Student: What surface does this nanobody cover on its target, a bacterial DUF4160 domain-containing protein?

The target sequence is: MFRRVYNRDSGKVAENDNFNIYVYRHPLESGQEKWHVHFVRKSDGSDAKISLWDFSLMRPTSFDRDTIKAFIEWTYINRHFLRRKWVQHVLRPFFKSLGKWRKNES

The starting nanobody is: QVQLQESGGGLVQPGGSLRLSCAASGSTLSNHNVGWYRQVPGKERELVATITYYDITIFADSARGRFTISRGNAKNTVYLQMNNLKPEDTAVYYCWSKSVYSSGDRTWGQGTQVTVSS

In silico complex, binder last:
């Protein structure tokens, strides 16, 4: 299905023949409820954004229901891996640029 | 803005059932992700169940197979059916919603107490 990878520069954490899966965000979001993962179709760049907090679909998307369901289920099954990569790729570099923010976030 | 009101909590014996309701006012929930978190005093809130605006459901491991989540016909209510309740299900249950067209934060209800005790 999806094989796990990690590209430190892009935040890619998994892929298959048709999709890349990324953890990234812009630095203005905070808190664990903003944790998310992107599923991006290689052929046209269509994407889905799924919450790592409540596993909801965070934006409207062009993917059909069965595809979205598969994305959500994969995200839940792999949630601990994805949350670790989100911390590693998003939070840790962000906090290095700001110093010691980690104390105030759970 | 939507306001949420939970109901249906109470005291129940182990093995019993409860149906929680989350009623919205000010807006419908048809374009919202909706779900339930629960909180035991002194612990962080934890996910129980989510129903997406496409009606895709997901359950935390502790709830899987015992709970179901659904939308009401009027699309302003979400239900959590809880079966085979256990003492560890004792918590305050909070409903939340978030529109897929909004960049704002989730809306939370004030909670309803569920107590499972013999």
């Amino acid at each position: 299905m999806f094989r796990r990878v990690y590209n430190r520069d892009s935040g890619k954490v998994a892929e298959n023949d048709n999709f890349n899966i990324y953890v990234y965000r812009h630095p203005l979001e905070s808190g664990q409820e903003k944790w998310h993962v992107h599923f991006v179709r290689k052929s046209d760049g269509s994407d889905a954004k799924i919450s790592l907090w409540d596993f909801s679909l965070m934006r409207p998307t062009s993917f059909d229901r069965d595809t979205i369901k598969a994305f959500i289920e994969w995200t839940y099954i792999n949630r601990h891996f994805l949350r670790r990569k989100w911390v590693q790729h998003v939070l840790r570099p962000f906090f290095k640029s700001l110093g010691k923010w980690r104390k105030n976030e759970s | 803005q939507v306001q949420l009101q939970e109901s249906g909590g109470g005291l129940v014996q182990p093995g019993g059932s409860l149906r929680l309701s989350c009623a919205a006012s000010g807006s419908t929930l048809s374009n919202h992700n909706v779900g339930w978190y629960r909180q035991v005093p002194g612990k962080e809130r934890e996910l129980v169940a989510t129903i997406t605006y496409y009606d895709i459901t997901i359950f935390a491991d502790s709830a899987r197979g015992r709970f179901t989540i659904s939308r009401g016909n009027a699309k302003n209510t979400v239900y959590l059916q809880m079966n085979n309740l256990k003492p560890e299900d004792t918590a305050v249950y909070y409903c939340w919603s978030k529109s897929v067209y909004s960049s704002g934060d989730r809306t939370w209800g004030q909670g309803t107490q569920v107590t499972v005790s013999s």

Tutor: It covers a target loop from Trp53 to Thr61, a helix face from Arg65 to Arg79, and Glu33, which forms an acidic patch with the loop's Asp54. Numbering runs sequentially along each chain, not by an antibody scheme. The structures and the effect of every mutation are inferred from a model's predictions, not measured.

Student: The binder's Tyr53 rests against target Leu57. What does Tyr53 to Trp do?

Tutor: It is predicted to bind more weakly, so the starting design remains the running best. The new ring keeps target Leu57, hydrogen-bonds to its backbone and reaches Pro60, but binder Leu47, Asp61 and Val100 lose contacts. The extra bulk may nudge the nanobody out of position.

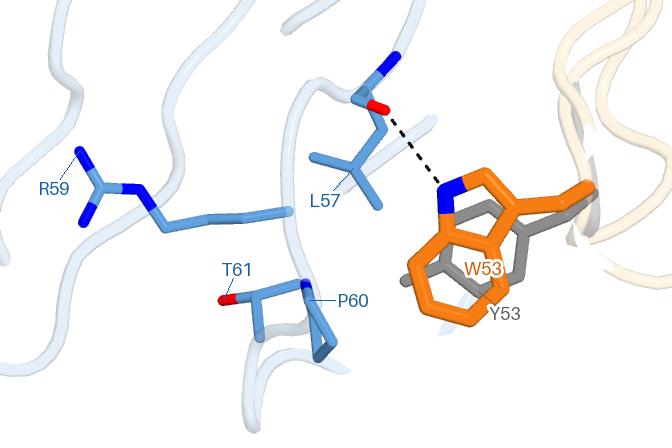
Tyr53 to Trp, with the old side chain gray, the new one orange, and target Leu57, Arg59, Pro60 and Thr61 blue. Only one of the repeated predictions is pictured each time, with dashes for its possible hydrogen bonds; only those that persist from model to model count as bonds in the text.

Student: Binder Thr50 bonds to the backbone of target Asp54 and touches Ser56, while binder Ile56 lies against target Arg65, Ile68 and Lys69. What about Thr50 to Asn with Ile56 to Val?

Tutor: Predicted affinity decreases sharply. Asn50 keeps the hydrogen bond but loses target Ser56, Val56 touches only target Lys69 and Ile72, and packing thins elsewhere. The fit seems looser, though either mutation could be responsible.

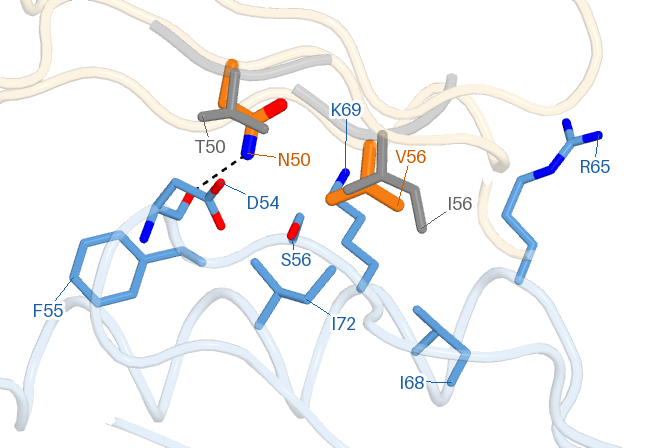
Thr50 to Asn and Ile56 to Val, with target Asp54, Ser56, Ile68 and Lys69.

Student: Binder Arg106 forms salt bridges with target Glu33 and Asp54. How does Arg106 to Leu fare?

Tutor: It is predicted to be very damaging, and the model cannot place the binder reliably. Leucine probably leaves the acidic patch without a polar partner.

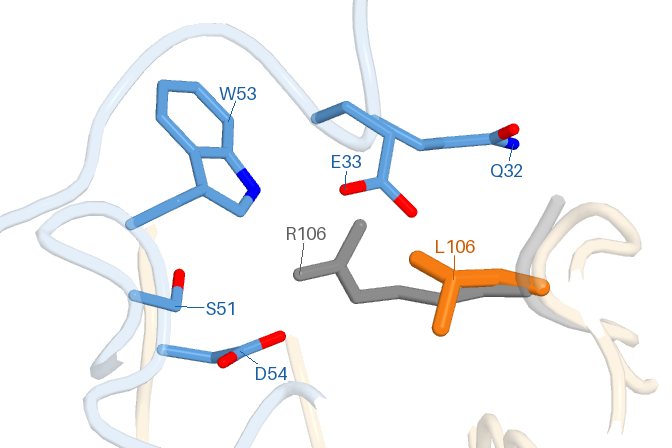
Arg106 to Leu, beside target Glu33, Trp53 and Asp54.

Student: And Ile56 to Phe, where the binder meets target Arg65, Ile68 and Lys69?

Tutor: That mutant is far less likely to bind, by the model. No dependable complex emerges, perhaps because a rigid ring is too large for the space against the helix.

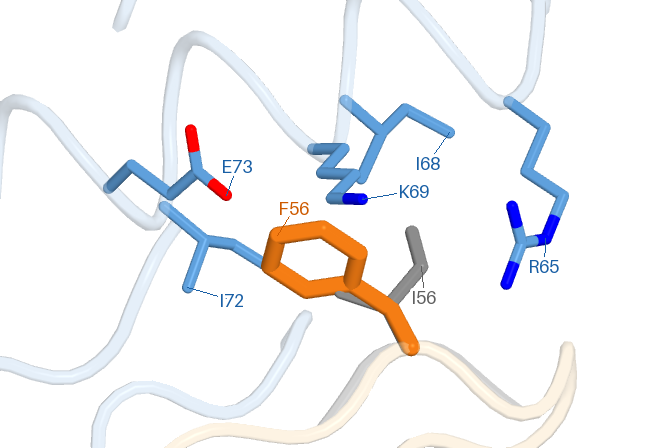
Ile56 to Phe, laid onto the earlier pose near target Arg65, Ile68 and Lys69.

Student: Binder Phe59 only grazes target Tyr76. What happens with Phe59 to Leu?

Tutor: It is predicted to be tolerated, but brings no clear gain and is not kept. Leucine brushes the same residue, suggesting that this side chain contributes little to the interface.

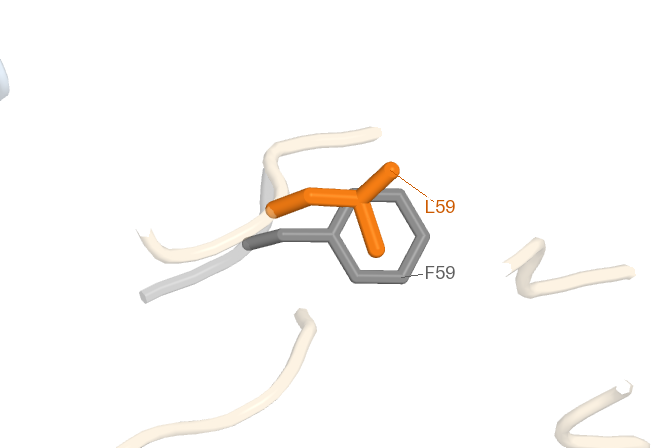
Phe59 to Leu, with no target residue close enough to draw.

Student: Binder Tyr53 touches target Leu57, and binder Val100 touches target Pro60. Suppose Tyr53 to Lys comes with Val100 to Ile?

Tutor: The pair is predicted to bind much more weakly, with no trustworthy arrangement. Lysine may be unwelcome near target Arg59, or isoleucine may crowd the proline; their effects cannot be separated.

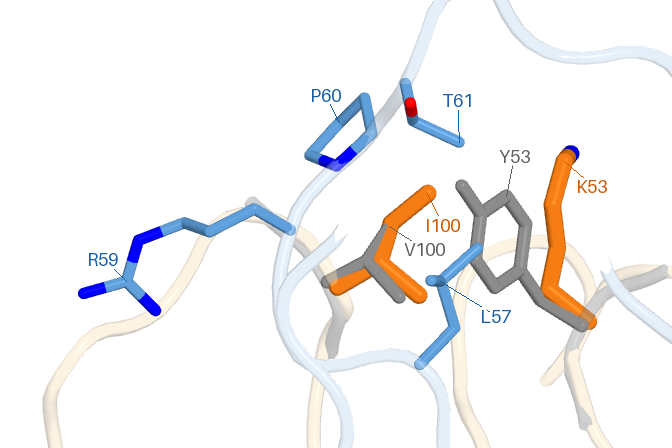
Tyr53 to Lys and Val100 to Ile, overlaid on the earlier pose by target Leu57, Arg59 and Pro60.

Student: What of Ile58 to Val? That binder isoleucine sits against target Ile72 and Tyr76.

Tutor: Predicted affinity is about unchanged, and the running best keeps Ile58. Valine holds target Tyr76 and trades Ile72 for Phe55, so one hydrophobic contact plausibly replaces another.

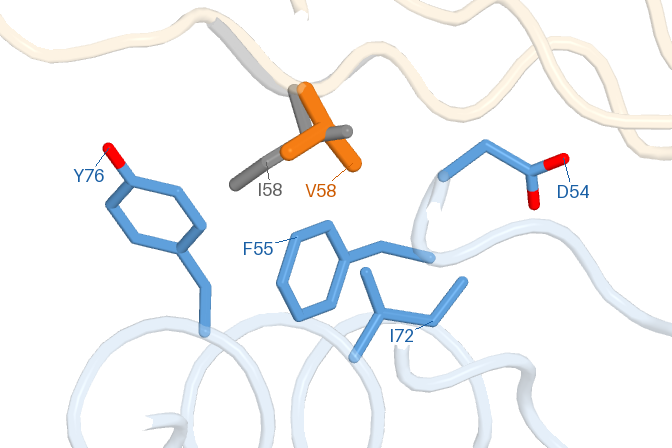
Ile58 to Val, among target Phe55, Ile72 and Tyr76.

Student: Binder Ile56 lies on the target helix, and binder Trp96 against target Asp54. How about Ile56 to Tyr plus Trp96 to Asn?

Tutor: Together they are predicted to be severely damaging, and the binder's placement becomes uncertain. Tyrosine may crowd the helix, as suspected for phenylalanine, though losing tryptophan's broad surface could also matter.

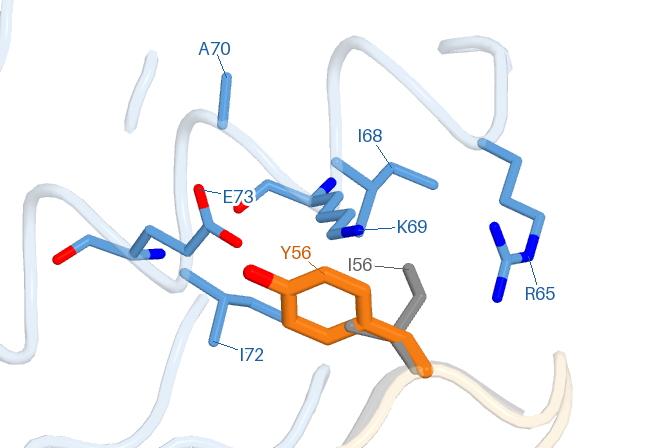
Ile56 to Tyr, superimposed on the earlier pose with target Arg65, Ile68, Lys69 and Ile72.

Student: Binder Tyr54 touches target Leu57 and Ile68 and hydrogen-bonds to the Thr61 backbone, while its own backbone bonds to target Arg65. What if Tyr54 to Phe joins Thr50 to Trp, at the contact with target Asp54 and Ser56?

Tutor: Binding becomes much less likely, by the model, which settles on no convincing complex. Tryptophan may not fit in threonine's place, and phenylalanine lacks the hydroxyl for the Thr61 bond. Either could explain it.

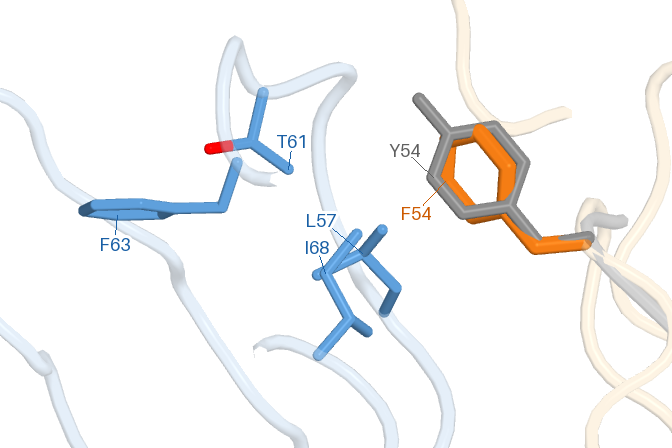
Tyr54 to Phe, laid onto the earlier pose beside target Leu57, Thr61 and Ile68.

Student: And Thr50 to Asp with Tyr53 to Phe? The threonine meets target Asp54 and Ser56, and the tyrosine target Leu57.

Tutor: There is a large decrease in predicted affinity, with no reliable contacts to read. A negative charge beside target Asp54 is a reasonable suspect, but this pair does not isolate it.

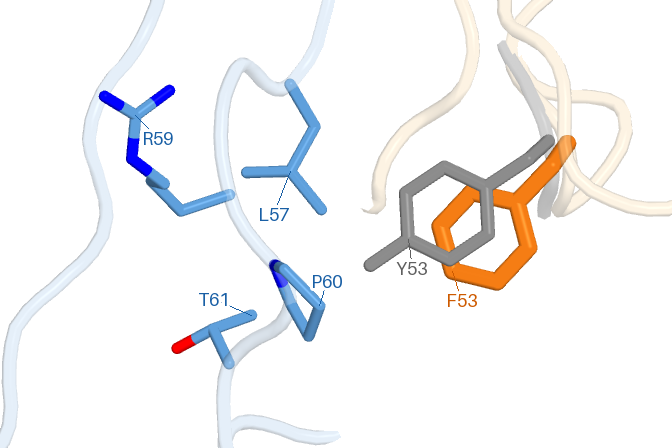
Tyr53 to Phe, overlaid on the earlier pose with target Leu57, Arg59 and Pro60.

Student: Binder Ile58 contacts target Ile72 and Tyr76, whereas binder Asp105 hardly reaches target Lys34. What comes of Ile58 to Tyr with Asp105 to Tyr?

Tutor: Far weaker binding is predicted, and the docking is doubtful. Crowding at the more enclosed position 58 seems plausible, although the other tyrosine may contribute.

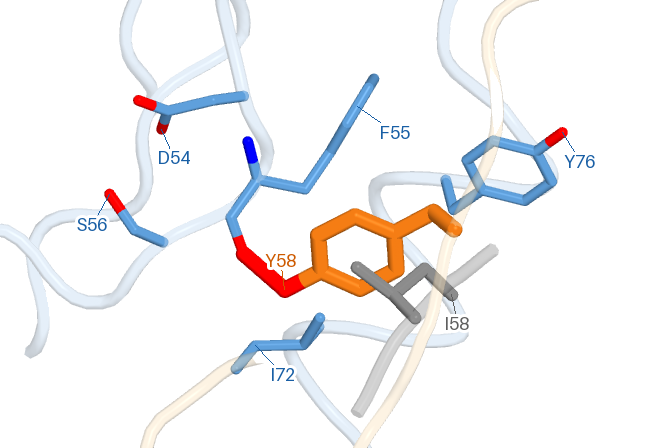
Ile58 to Tyr, near target Phe55, Ile72 and Tyr76.

Student: What does Val100 to Glu do at the binder's contact with target Pro60?

Tutor: It is predicted to be highly damaging, leaving no well-defined complex. A proline ring offers a carboxylate nothing to bond with, so a nonpolar neighbor probably suits it better.

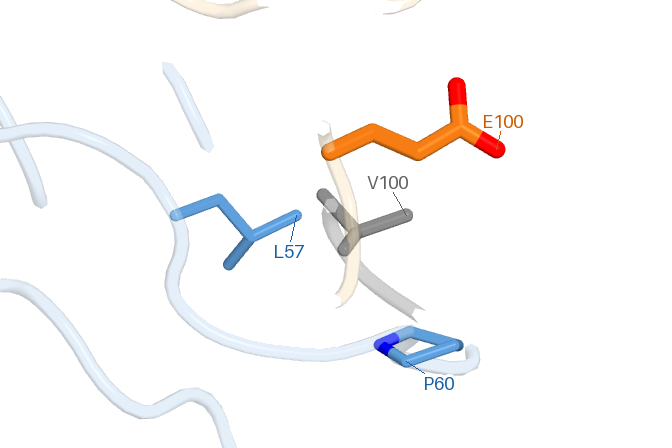
Val100 to Glu, beside target Leu57 and Pro60.

Student: Back at the salt bridges to target Glu33 and Asp54, what about Arg106 to Ser?

Tutor: Predicted affinity decreases steeply. Serine makes no consistent contact with the target. It is presumably too short to reach the acidic patch, and nothing else takes over.

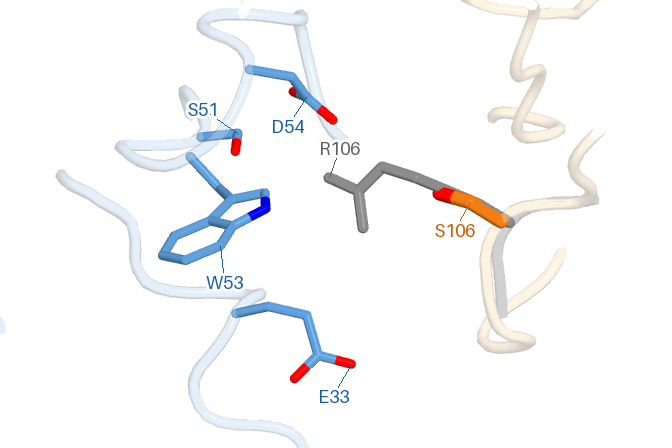
Arg106 to Ser, with target Glu33, Trp53 and Asp54.

Student: Binder Asn33 touches target Ser56 and hydrogen-bonds to the Leu57 backbone. How does Asn33 to Gln turn out?

Tutor: By the model, it is much less likely to bind, and its position is unresolved. The amide remains, but an extra carbon may carry it past its backbone partner.

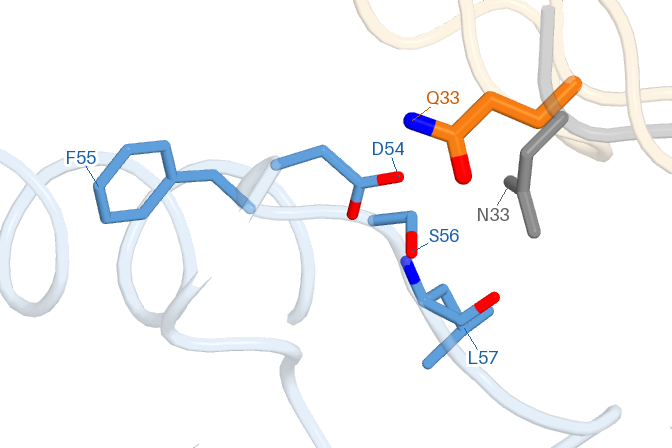
Asn33 to Gln, next to target Ser56 and Leu57.

Student: Binder Asp55 bonds to target Arg65 through its own backbone. What follows from Asp55 to Gly?

Tutor: The mutant is predicted to bind far more weakly, without a credible docking. That contact alone does not explain it, since glycine retains the backbone. Added flexibility might unsettle this binder loop, CDR2.

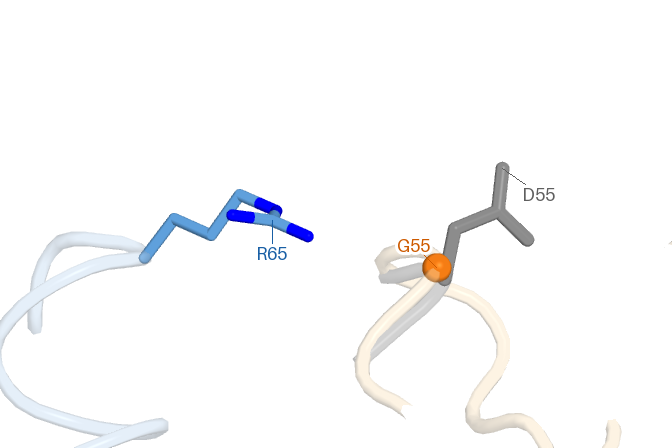
Asp55 to Gly, superimposed on the earlier pose by target Arg65.

Student: And Asn33 to Tyr, where the binder meets target Ser56 and Leu57?

Tutor: That is predicted to be strongly damaging, with no secure placement. Like glutamine, tyrosine may be too long for a site so near the target backbone.

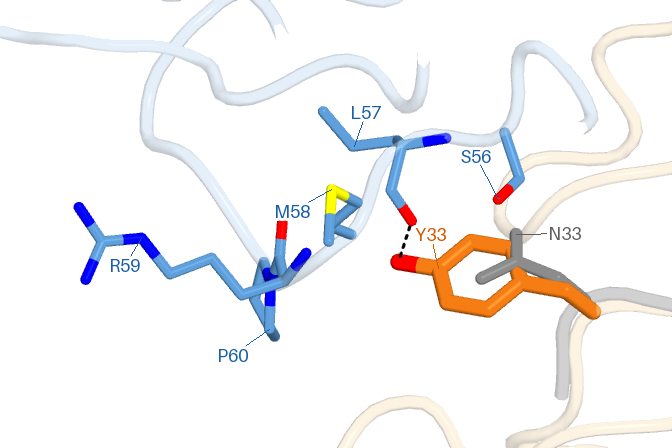
Asn33 to Tyr, along the target loop from Ser56 to Pro60.

Student: Binder Lys98 has no lasting target contact, while Arg106 pairs with target Glu33 and Asp54. What about Lys98 to Arg with Arg106 to Tyr?

Tutor: The combination is predicted to be advantageous and becomes the running best. Arg98 forms a salt bridge with target Asp54 and hydrogen-bonds to Ser56 and the Leu57 backbone. Tyr106 lies against target Glu33 and Asp54, hydrogen-bonding to the latter, and binder Asn33 and Thr52 gain contacts with target Ser56. Arginine seems to supply the positive charge from a new position while tyrosine covers the patch, but neither mutation can be credited alone.

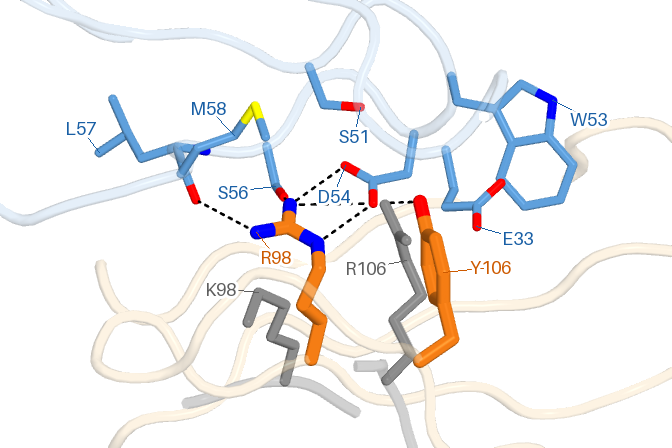
Lys98 to Arg and Arg106 to Tyr, with target Glu33, Asp54, Ser56 and Leu57.

Student: On that running best, what does Tyr53 to Phe do at the contact with target Leu57?

Tutor: Predicted affinity increases, and the mutation is kept. Phe53 spans target Leu57, Arg59 and Pro60. Binder Arg98 gains a bond to the backbone of target Glu33, although the recently added contacts with target Ser56 disappear. Dropping the hydroxyl may let the ring settle against the loop without tryptophan's bulk. This also points to Thr50 to Asp as the trouble in the earlier pair, though the background differs.

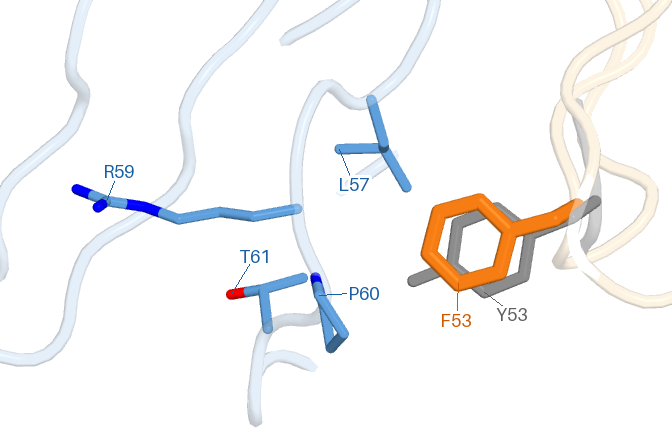
Tyr53 to Phe, beside target Leu57, Arg59, Pro60 and Thr61.

Student: Which design is best overall?

Tutor: The one carrying Tyr53 to Phe, Lys98 to Arg and Arg106 to Tyr, which is predicted to bind much more tightly than the start.

Its sequence is: QVQLQESGGGLVQPGGSLRLSCAASGSTLSNHNVGWYRQVPGKERELVATITFYDITIFADSARGRFTISRGNAKNTVYLQMNNLKPEDTAVYYCWSRSVYSSGDYTWGQGTQVTVSS

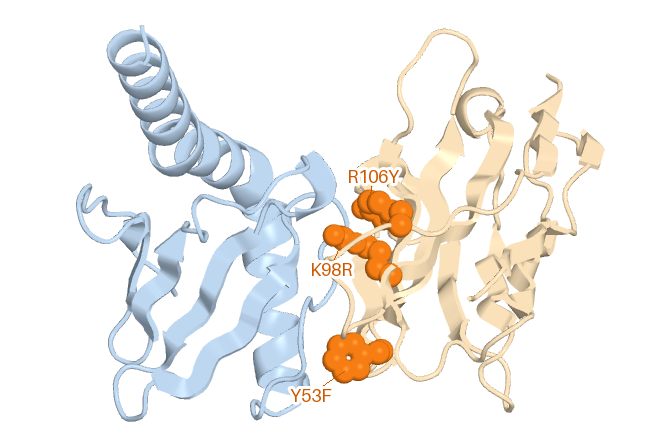
The whole final complex, with the target pale blue, the binder pale orange and the changed side chains as orange spheres.

Student: So what does this target want from a binder?

Tutor: At the acidic patch of target Glu33 and Asp54, the predictions favor a positive charge with a hydrogen-bonding ring, supplied together by binder Arg98 and Tyr106. Along the target loop's backbone they favor short polar side chains, binder Asn33 and Thr50. Over target Leu57 to Pro60 they prefer moderately sized nonpolar ones, binder Phe53 and Val100. The target helix suits branched aliphatic residues, with Ile at binder position 56 and Ile or Val at 58.

Binder Asp55 is worth preserving. Tyr54 and Trp96, and framework Tyr37, Leu47, Asp61 and Arg64, also make binder contacts, though no mutant tests them singly. The predictions argue against lengthening binder Asn33, putting rings at binder position 56, tryptophan at 53 or an acid at 100, and removing the positive charge facing target Asp54 without replacing it.